# Fitting a nanobody to a charged face of VSIG10

A protein surface that interleaves acidic, basic and hydrophobic side chains poses an awkward problem: a binder must cover the greasy patches without stranding the charges between them. Here that surface belonged to an Ig-like C2-type domain of human V-set and immunoglobulin domain-containing protein 10 (VSIG10), and the binder was a nanobody. All structures were modelled, and every verdict on binding was a prediction drawn from those models, not a measurement.

Target sequence: PSLLSEPMKTCFTGGNVTLTCQVSGAYPPAKILWLRNLTQPEVIIQPSSRHLITQDGQNSTLTIHNCSQDLDEGYYICRADSPVGVREMEIWLS

Starting nanobody: QVQLVESGGGLVQPGRSLRLSCAASGYDADYLKRAWYRQAPGKQRELVASIRRIAGANYADSVKGRFTISRDNGKNTVYLQMNSLKPEDTAVYYCNVDSEEYWGQGTQVTVSS

In silico complex, binder last:
């Protein structure tokens, strides 16, 4: 599968931001996961009051509510996981 | 099918350097997280360094400042430059594509006088 996402996004303190990851050529359909590149091992982001994760067919979004630089700045990983392979994209949030 | 081939291991004296290579074939791993692990006899396998295409590299505290992970995306290959080697660095070094859980065969590094 192939992934398409914006390479960077900006969120102002207290606002919301949506990261988008679009899968193409995924056959069979891929499961999309979001990871945070903050620690090793990297952590799969779980849905929460501050993290809304949706998937609509070939698109997944991660919405981060009430942004703050101390908590949210950094790289986020979109991972498309399918039986035929894995692809990842890296998104910078500032 | 994915194959990972490590090379560059050997026997060296303390304070010297080695450069390990990990070539991947059968799969485009350039967009995935690549890593080096090591396992000494009687110890658990531990992460040494990892690298992503854009987000960069991470290192275990025990090797920070001495080891450098790098990548050659045109060759689907990652490297581990190991400087100022110490006896405690003696181990079998394995490369890995984290998201796919693929592992190489390992290459022995021995640091001793």
């Amino acid at each position: 599968p192939s992934l398409l996402s914006e390479p960077m996004k900006t969120c102002f303190t207290g606002g919301n931001v949506t990261l988008t990851c679009q899968v193409s050529g995924a056959y069979p359909p891929a499961k999309i996961l979001w990871l945070r590149n903050l620690t090793q091992p990297e952590v799969i982001i779980q849905p929460s009051s501050r993290h809304l994760i949706t998937q609509d067919g070939q698109n997944s979004t991660l919405t981060i509510h009430n942004c703050s630089q101390d908590l949210d700045e950094g790289y986020y990983i979109c991972r498309a996981d399918s039986p035929v392979g894995v692809r990842e994209m890296e998104i910078w949030l500032s | 099918q994915v194959q990972l081939v490590e090379s560059g291991g050997g026997l060296v004296q303390p304070g010297r350097s080695l450069r390990l290579s990990c070539a991947a074939s059968g799969y485009d791993a350039d967009y995935l997280k690549r890593a080096w692990y090591r396992q000494a006899p009687g110890k658990q396998r531990e992460l040494v360094a990892s690298i992503r295409r854009i987000a960069g590299a991470n290192y275990a505290d025990s090797v920070k400042g001495r080891f450098t992970i790098s990548r050659d995306n045109g060759k689907n290959t990652v490297y581990l430059q190991m400087n100022s080697l110490k006896p405690e660095d003696t181990a079998v070094y394995y490369c890995n594509v984290d998201s796919e859980e693929y592992w190489g065969q390992g290459t022995q590094v021995t640091v001793s006088s």

Numbering runs sequentially along each chain, not by an antibody scheme.

The site lay mostly on strands, including the target's run from Gly85 to Glu90, with its Gln40 and Glu42 on a nearby loop. In the starting model, the nanobody's first binding loop, CDR1, lay along target Gly85 to Glu88, CDR2 covered target Tyr75, Ile77 and Glu90, and CDR3 reached target Val86. Each mutant was compared with the parent sequence, meaning the best design at that point.

## p.Tyr31Asp

The CDR1 edit p.Tyr31Asp was predicted to strengthen binding. The tyrosine had only grazed target Glu88, whereas the aspartate packed against target Arg87, formed a salt bridge with it and hydrogen-bonded to the Glu88 backbone. Elsewhere, binder Asp28 gained a backbone hydrogen bond to target Arg87, and binder Asp98 a salt bridge to target Arg79. A short acid probably suited the neighbouring arginine better than an underused ring did. The edit was carried forward.

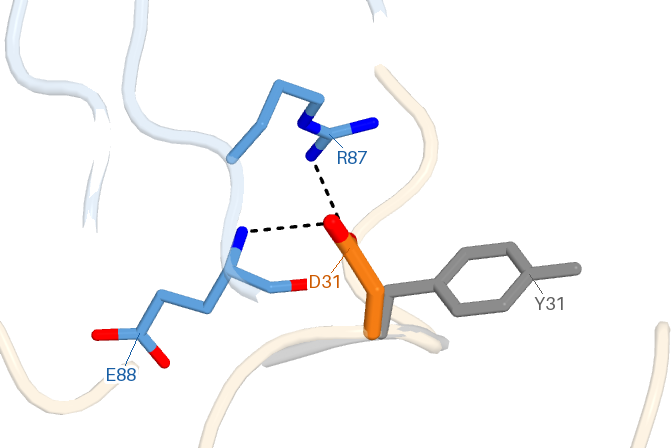
The p.Tyr31Asp edit, with the old side chain in gray, the new one in orange, and target Arg87 and Glu88 in blue. Here and below, any dashes link polar atoms that lie close in one sampled model; the text counts only contacts that most of the models share.

## p.Leu32Phe

At the next CDR1 position, p.Leu32Phe was predicted to weaken binding sharply. Leucine had rested against target Val86, Arg87 and Glu88, but with phenylalanine the nanobody could not be placed reliably. The rigid ring may have been too large for a position so close to the strand. Leucine stayed.

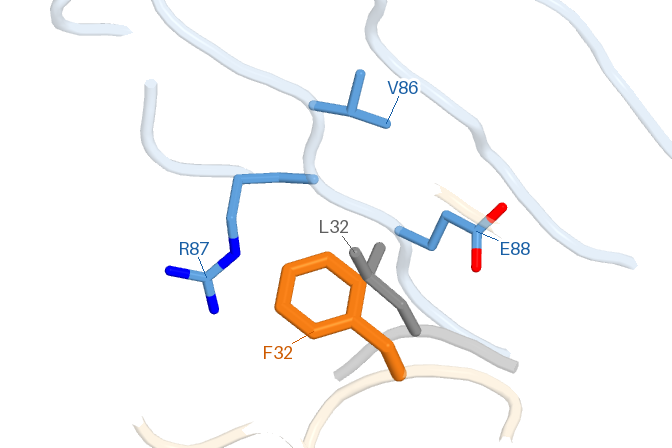
The p.Leu32Phe edit beside target Val86, Arg87 and Glu88.

## p.Ala29Tyr, p.Arg52Val and p.Ala55Gln

Combining p.Ala29Tyr in CDR1 with p.Arg52Val and p.Ala55Gln in CDR2 was predicted to impair binding severely, and no dependable complex emerged. In the parent sequence, Arg52 formed salt bridges with target Glu42 and Glu88, Ala55 lay against target Tyr75, and Ala29 scarcely reached target Arg87. Valine could not pair with either glutamate, a plausible cost, although the three edits could not be judged separately.

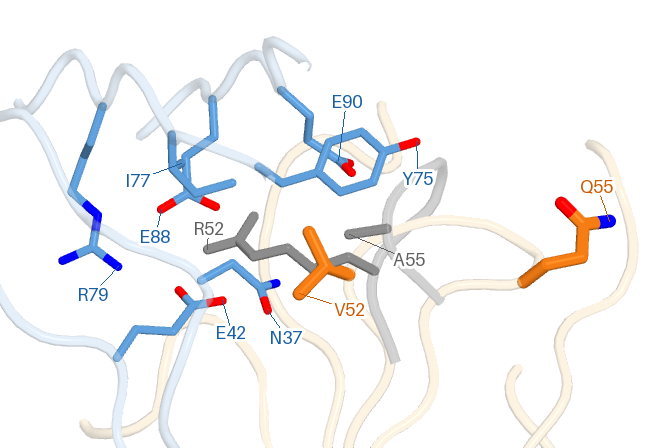
The p.Arg52Val and p.Ala55Gln edits, laid onto the parent's pose, near target Glu42, Tyr75, Glu88 and Glu90.

## p.Tyr27Phe, p.Ser50Ala and p.Ala55Lys

The mutant carrying p.Tyr27Phe in CDR1 and p.Ser50Ala and p.Ala55Lys in CDR2 was predicted to diminish binding greatly. Binder Tyr27 had leaned on target Arg87, binder Ser50 had brushed target Gln40, and binder Ala55 had met target Tyr75 while its backbone bonded to target Glu90. A long lysine may have fitted poorly there despite the nearby acid, but without a trustworthy pose the cause remained open.

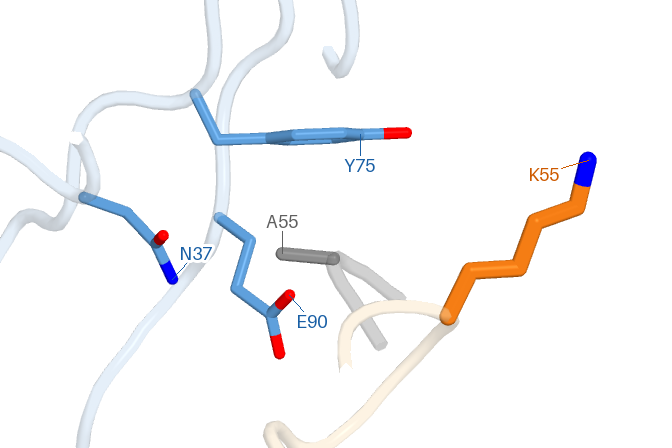
The p.Ala55Lys edit, superimposed on the parent's pose, with target Asn37, Tyr75 and Glu90.

## p.Leu32Val, p.Ile54Leu and p.Asp98Ala

Together, p.Leu32Val, p.Ile54Leu and p.Asp98Ala, one in each CDR, were predicted to improve binding. Binder Val32 still packed against target Arg87 and Glu88, though no longer Val86, and binder Leu54 reproduced the isoleucine's contacts with target Tyr75 and Glu90. Binder Asp98 had paired with target Arg79 but also sat close to the like charges of target Glu42 and Glu88. Alanine instead made a backbone hydrogen bond to Arg79 and packed against Val86.

Binder Lys33 also gained a backbone hydrogen bond to target Glu88, while binder Asp31 lost its packing and its hydrogen bond to the target backbone. Relief of repulsion may have outweighed the lost salt bridge, but no edit was tested alone. All three entered the parent sequence.

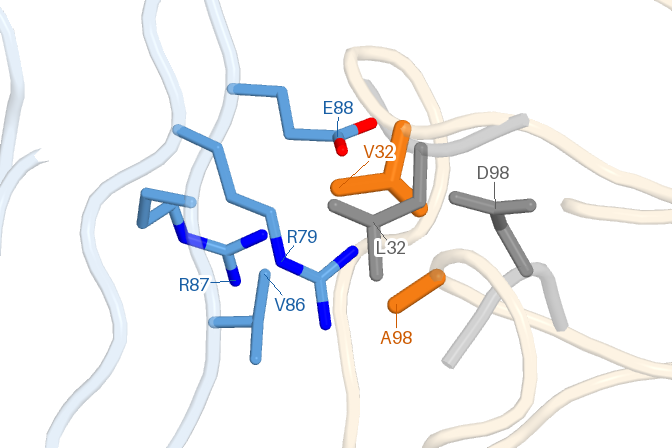
The p.Leu32Val and p.Asp98Ala edits with target Arg79, Val86, Arg87 and Glu88.

## p.Ala98Met

On its own, p.Ala98Met in CDR3 was predicted to weaken binding substantially. Methionine still touched target Val86, but the backbone hydrogen bond to target Arg79 disappeared. Binder Asp28 and Val32 also lost contacts with target Arg87, and binder Glu101 came away from Val86. Losses in two loops suggested that the longer side chain had wedged the surfaces apart, and alanine was retained.

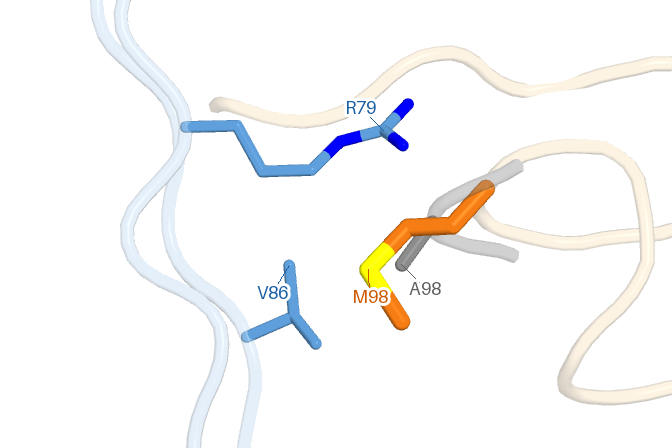
The p.Ala98Met edit with target Arg79 and Val86.

## p.Ser99Val

The neighbouring CDR3 edit, p.Ser99Val, was predicted to leave binding essentially unchanged. Serine had made only glancing contact with target Arg79 and Glu88, and valine added an equally faint touch on target Glu42. Neither seemed long enough to engage the surface, and the parent sequence kept its serine.

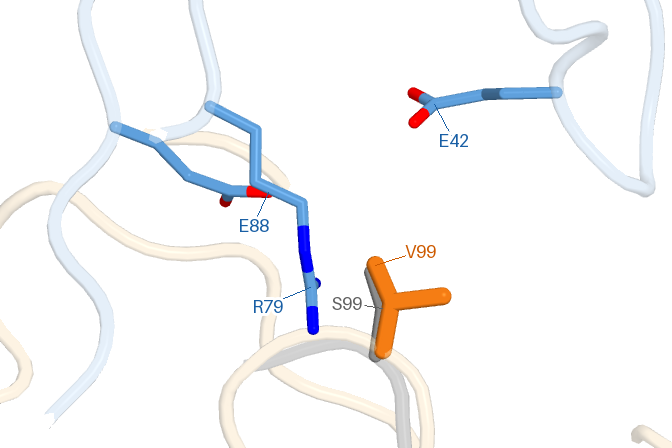
The p.Ser99Val edit near target Glu42, Arg79 and Glu88.

## p.Arg52Tyr, p.Glu101Tyr and p.Tyr102Phe

The aromatic set of p.Arg52Tyr in CDR2 with p.Glu101Tyr and p.Tyr102Phe in CDR3 was predicted to impair binding. Binder Tyr52 preserved packing against target Ile77 and Glu90 and hydrogen-bonded to target Glu42, but the arginine's salt bridges were gone. Binder residue 101 moved from target Val86 to Asp81, Ser82 and Pro83, and binder Phe102 settled against target Val84 and Gly85. The new packing apparently failed to repay the lost charge pairing, even though binder Lys33 picked up a salt bridge to Glu42.

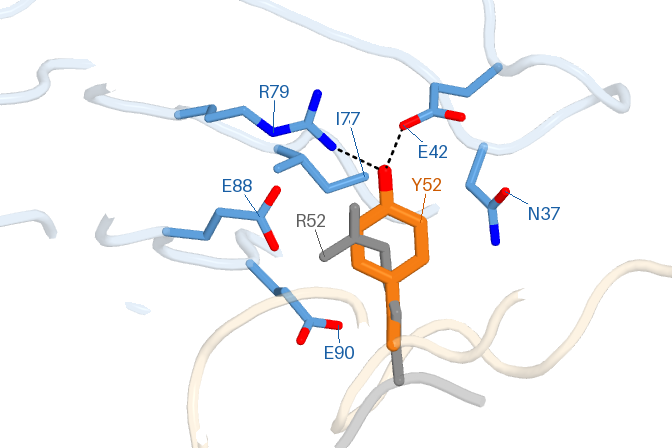
The p.Arg52Tyr edit among target Asn37, Glu42, Ile77, Glu88 and Glu90.

## p.Arg53Ser, p.Ala98Lys and p.Tyr102Ala

Introducing p.Arg53Ser in CDR2 alongside p.Ala98Lys and p.Tyr102Ala in CDR3 was predicted to diminish binding drastically, leaving no credible docked arrangement. Binder Arg53 had held target Glu90 through its backbone, and binder Tyr102 had hardly touched the target. Binder Ala98 had sat against target Arg79 and Val86, so lysine may have crowded that spot as methionine seemed to.

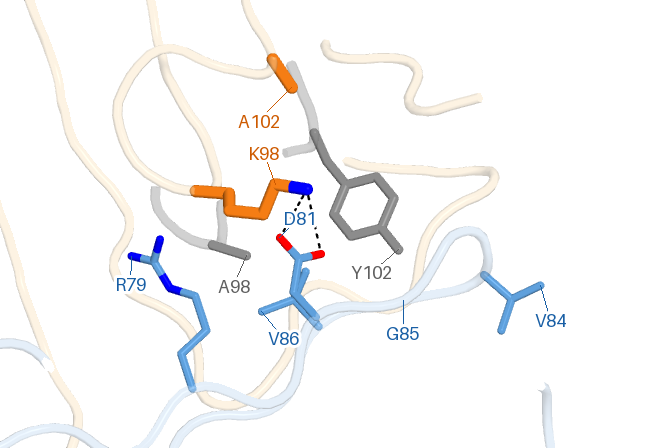
The p.Ala98Lys and p.Tyr102Ala edits with target Arg79, Gly85 and Val86.

## p.Arg52Pro, p.Arg53His and p.Asn58Ser

Three CDR2 edits, p.Arg52Pro, p.Arg53His and p.Asn58Ser, were predicted to weaken binding greatly. The model gave no reliable placement. Proline removed the charge that had paired with target Glu42 and Glu88, and it could also have distorted the adjacent backbone that bonded to target Glu90. Shortening binder Asn58, which had rested on target Gln40, may have added to the cost.

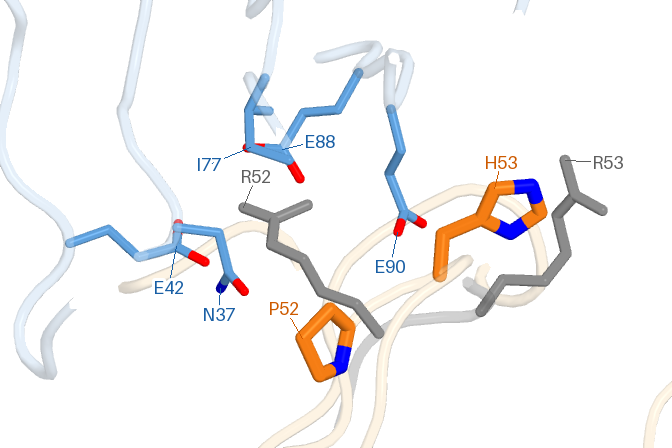
The p.Arg52Pro and p.Arg53His edits, overlaid on the parent's pose, with target Glu42, Ile77, Glu88 and Glu90.

## p.Lys33Leu, p.Arg52Lys and p.Arg53Tyr

Pairing p.Lys33Leu in CDR1 with p.Arg52Lys and p.Arg53Tyr in CDR2 was predicted to impair binding heavily, and the pose became uncertain. Binder Lys33 had hydrogen-bonded to target Gln40, which a leucine side chain could not do. Lysine at binder position 52 kept the charge but lacked arginine's broad guanidinium group, perhaps needed to span target Glu42 and Glu88. With three edits at once, that remained a conjecture.

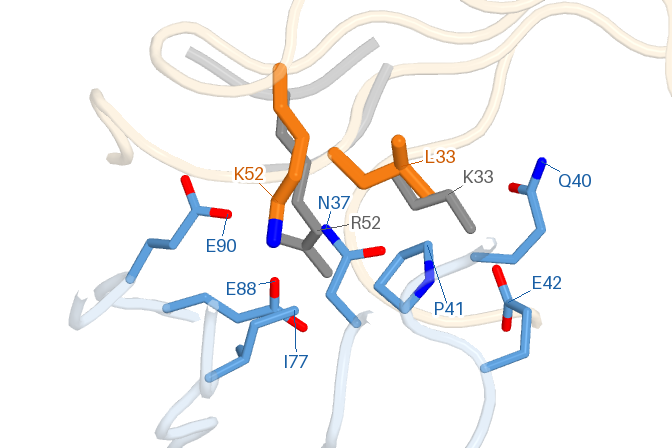
The p.Arg52Lys and p.Lys33Leu edits near target Gln40, Glu42, Ile77 and Glu88.

## p.Tyr27His, p.Arg52Ser and p.Leu54Gly

The combination of p.Tyr27His in CDR1 with p.Arg52Ser and p.Leu54Gly in CDR2 was predicted to diminish binding steeply. No convincing complex was found. Binder Tyr27 had hydrogen-bonded to the backbone of target Val86, while binder Arg52 and Leu54 had together covered target Tyr75, Ile77 and Glu90. Serine and glycine probably stripped away much of that cover, along with the arginine's salt bridges.

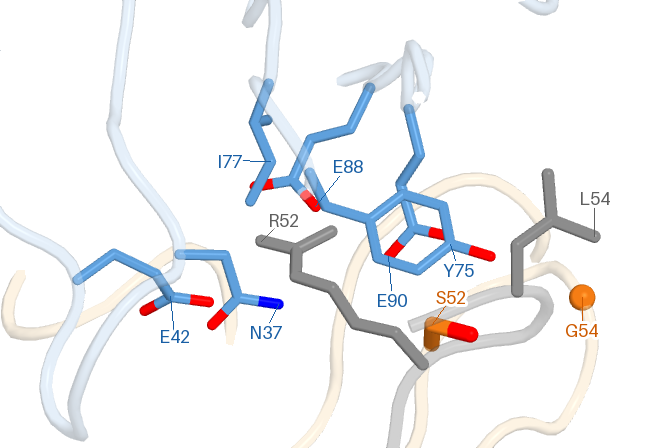
The p.Arg52Ser and p.Leu54Gly edits with target Glu42, Tyr75, Ile77, Glu88 and Glu90.

## p.Arg53Pro, p.Ala98Asn and p.Tyr102Asp

Taken together, p.Arg53Pro in CDR2 and p.Ala98Asn and p.Tyr102Asp in CDR3 were predicted to weaken binding severely. Binder Pro53, lacking an amide hydrogen, lost the backbone bond to target Glu90. Binder Asn98 bonded to the backbone of target Val86 but no longer to Arg79, and binder Asp102 found no stable partner. The whole nanobody shifted, and CDR1 lost polar contacts, including the salt bridge from its Asp31 to target Arg87. Local changes thus appeared to spread across the interface.

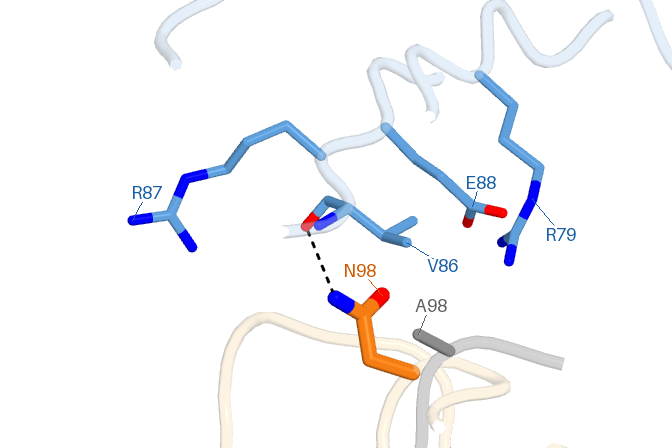
The p.Ala98Asn edit beside target Arg79, Val86, Arg87 and Glu88.

## p.Asp28Asn, p.Val32Gly and p.Glu101Asp

The edits p.Asp28Asn and p.Val32Gly in CDR1, with p.Glu101Asp in CDR3, were predicted to impair binding greatly. Binder Asn28 lost the backbone hydrogen bond to target Arg87, binder Gly32 gave up packing against target Arg87 and Glu88, and the shorter binder Asp101 no longer held target Val86. All three positions loosened on the same strand, which plausibly explained the size of the loss.

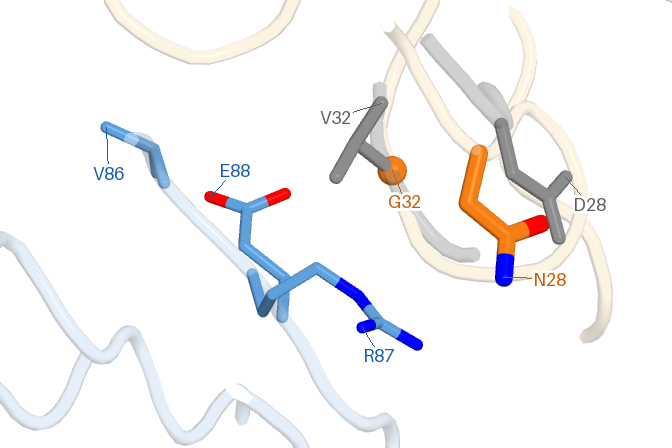
The p.Val32Gly and p.Asp28Asn edits along target Val86, Arg87 and Glu88.

## p.Lys33Arg, p.Arg53Asn and p.Ser99Leu

Spread across the three CDRs, p.Lys33Arg, p.Arg53Asn and p.Ser99Leu were predicted to boost binding. Where serine had hardly reached the target, binder Leu99 packed against target Leu35 and Glu42 and made a backbone hydrogen bond to target Arg79, as binder Ala98 lost its own. Binder Asn53 preserved the backbone bond to target Glu90. Binder Arg33 kept its backbone bond to target Glu88 but released Glu42 and Gln40, the latter now hydrogen-bonded by binder Ser50.

Binder Asp31 and Val32 also regained packing against target Arg87 and Val86, respectively. Leucine's longer reach offered a reasonable explanation, consistent with valine's lack of effect, but its share was not isolated. All three edits were carried forward.

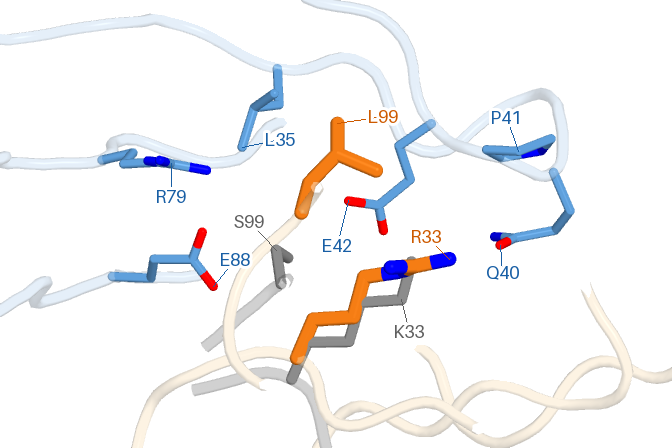
The p.Lys33Arg and p.Ser99Leu edits with target Leu35, Gln40, Glu42, Arg79 and Glu88.

## p.Val32Ala, p.Leu54Arg and p.Ala98Tyr

A mutant combining p.Val32Ala, p.Leu54Arg and p.Ala98Tyr, one per CDR, was predicted to diminish binding. Binder Arg54 kept the leucine's contacts and reached target Pro7, while binder Tyr98 added a hydrogen bond to the backbone of target Val86 and packing against target Glu88. Binder Ala32, however, lost nearly all of valine's contact with the strand. That loss, or the cost of accommodating larger side chains, may have outweighed the gains; the contacts alone did not settle it.

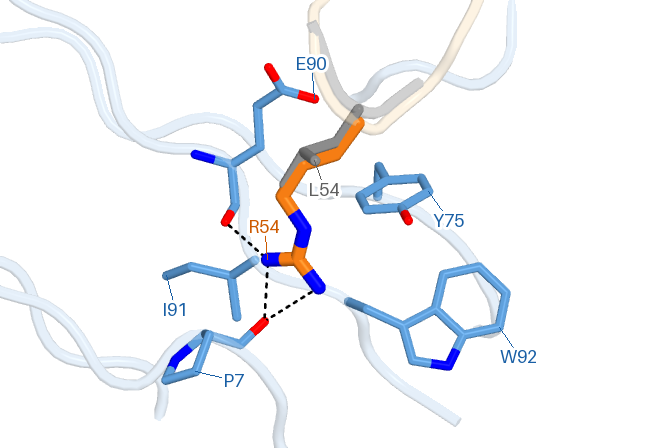
The p.Leu54Arg edit with target Pro7, Tyr75 and Glu90.

## The resulting nanobody

The best design carried p.Tyr31Asp, p.Leu32Val, p.Lys33Arg, p.Arg53Asn, p.Ile54Leu, p.Asp98Ala and p.Ser99Leu. Together these were predicted to strengthen binding greatly over the start, although the modelled interface was only moderately confident.

Final nanobody: QVQLVESGGGLVQPGRSLRLSCAASGYDADDVRRAWYRQAPGKQRELVASIRNLAGANYADSVKGRFTISRDNGKNTVYLQMNSLKPEDTAVYYCNVALEEYWGQGTQVTVSS

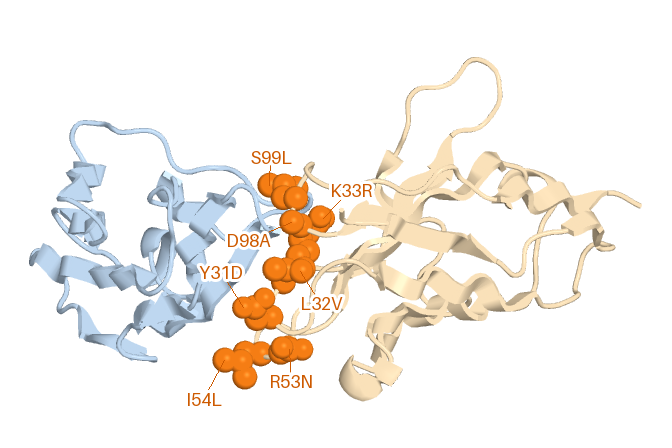
The whole final complex, with the target in pale blue, the binder in pale orange and the side chains that differ from the start as orange spheres.

## What this target wanted from a binder

The predictions favored a binder whose backbone hydrogen-bonded to the target's strands: residue 28 to Arg87, 33 to Glu88, 53 through 55 to Glu90, and 99 to Arg79. They also favored matched charges, with aspartate at binder position 31 facing target Arg87 and arginine at 52 between target Glu42 and Glu88. Only the aspartate's benefit was shown by a single edit; every mutant lacking Arg52 fared worse, but each carried other edits.

For packing, the models preferred modest aliphatic side chains on the binder: valine at 32 against target Val86 to Glu88, leucine at 54 and alanine at 55 against target Tyr75, alanine at 98 against target Val86, and leucine at 99 reaching target Leu35. They argued most directly against phenylalanine at 32 and methionine at 98. Combined edits also cautioned against shrinking 32 below valine, enlarging 55 or 98, and putting proline into CDR2.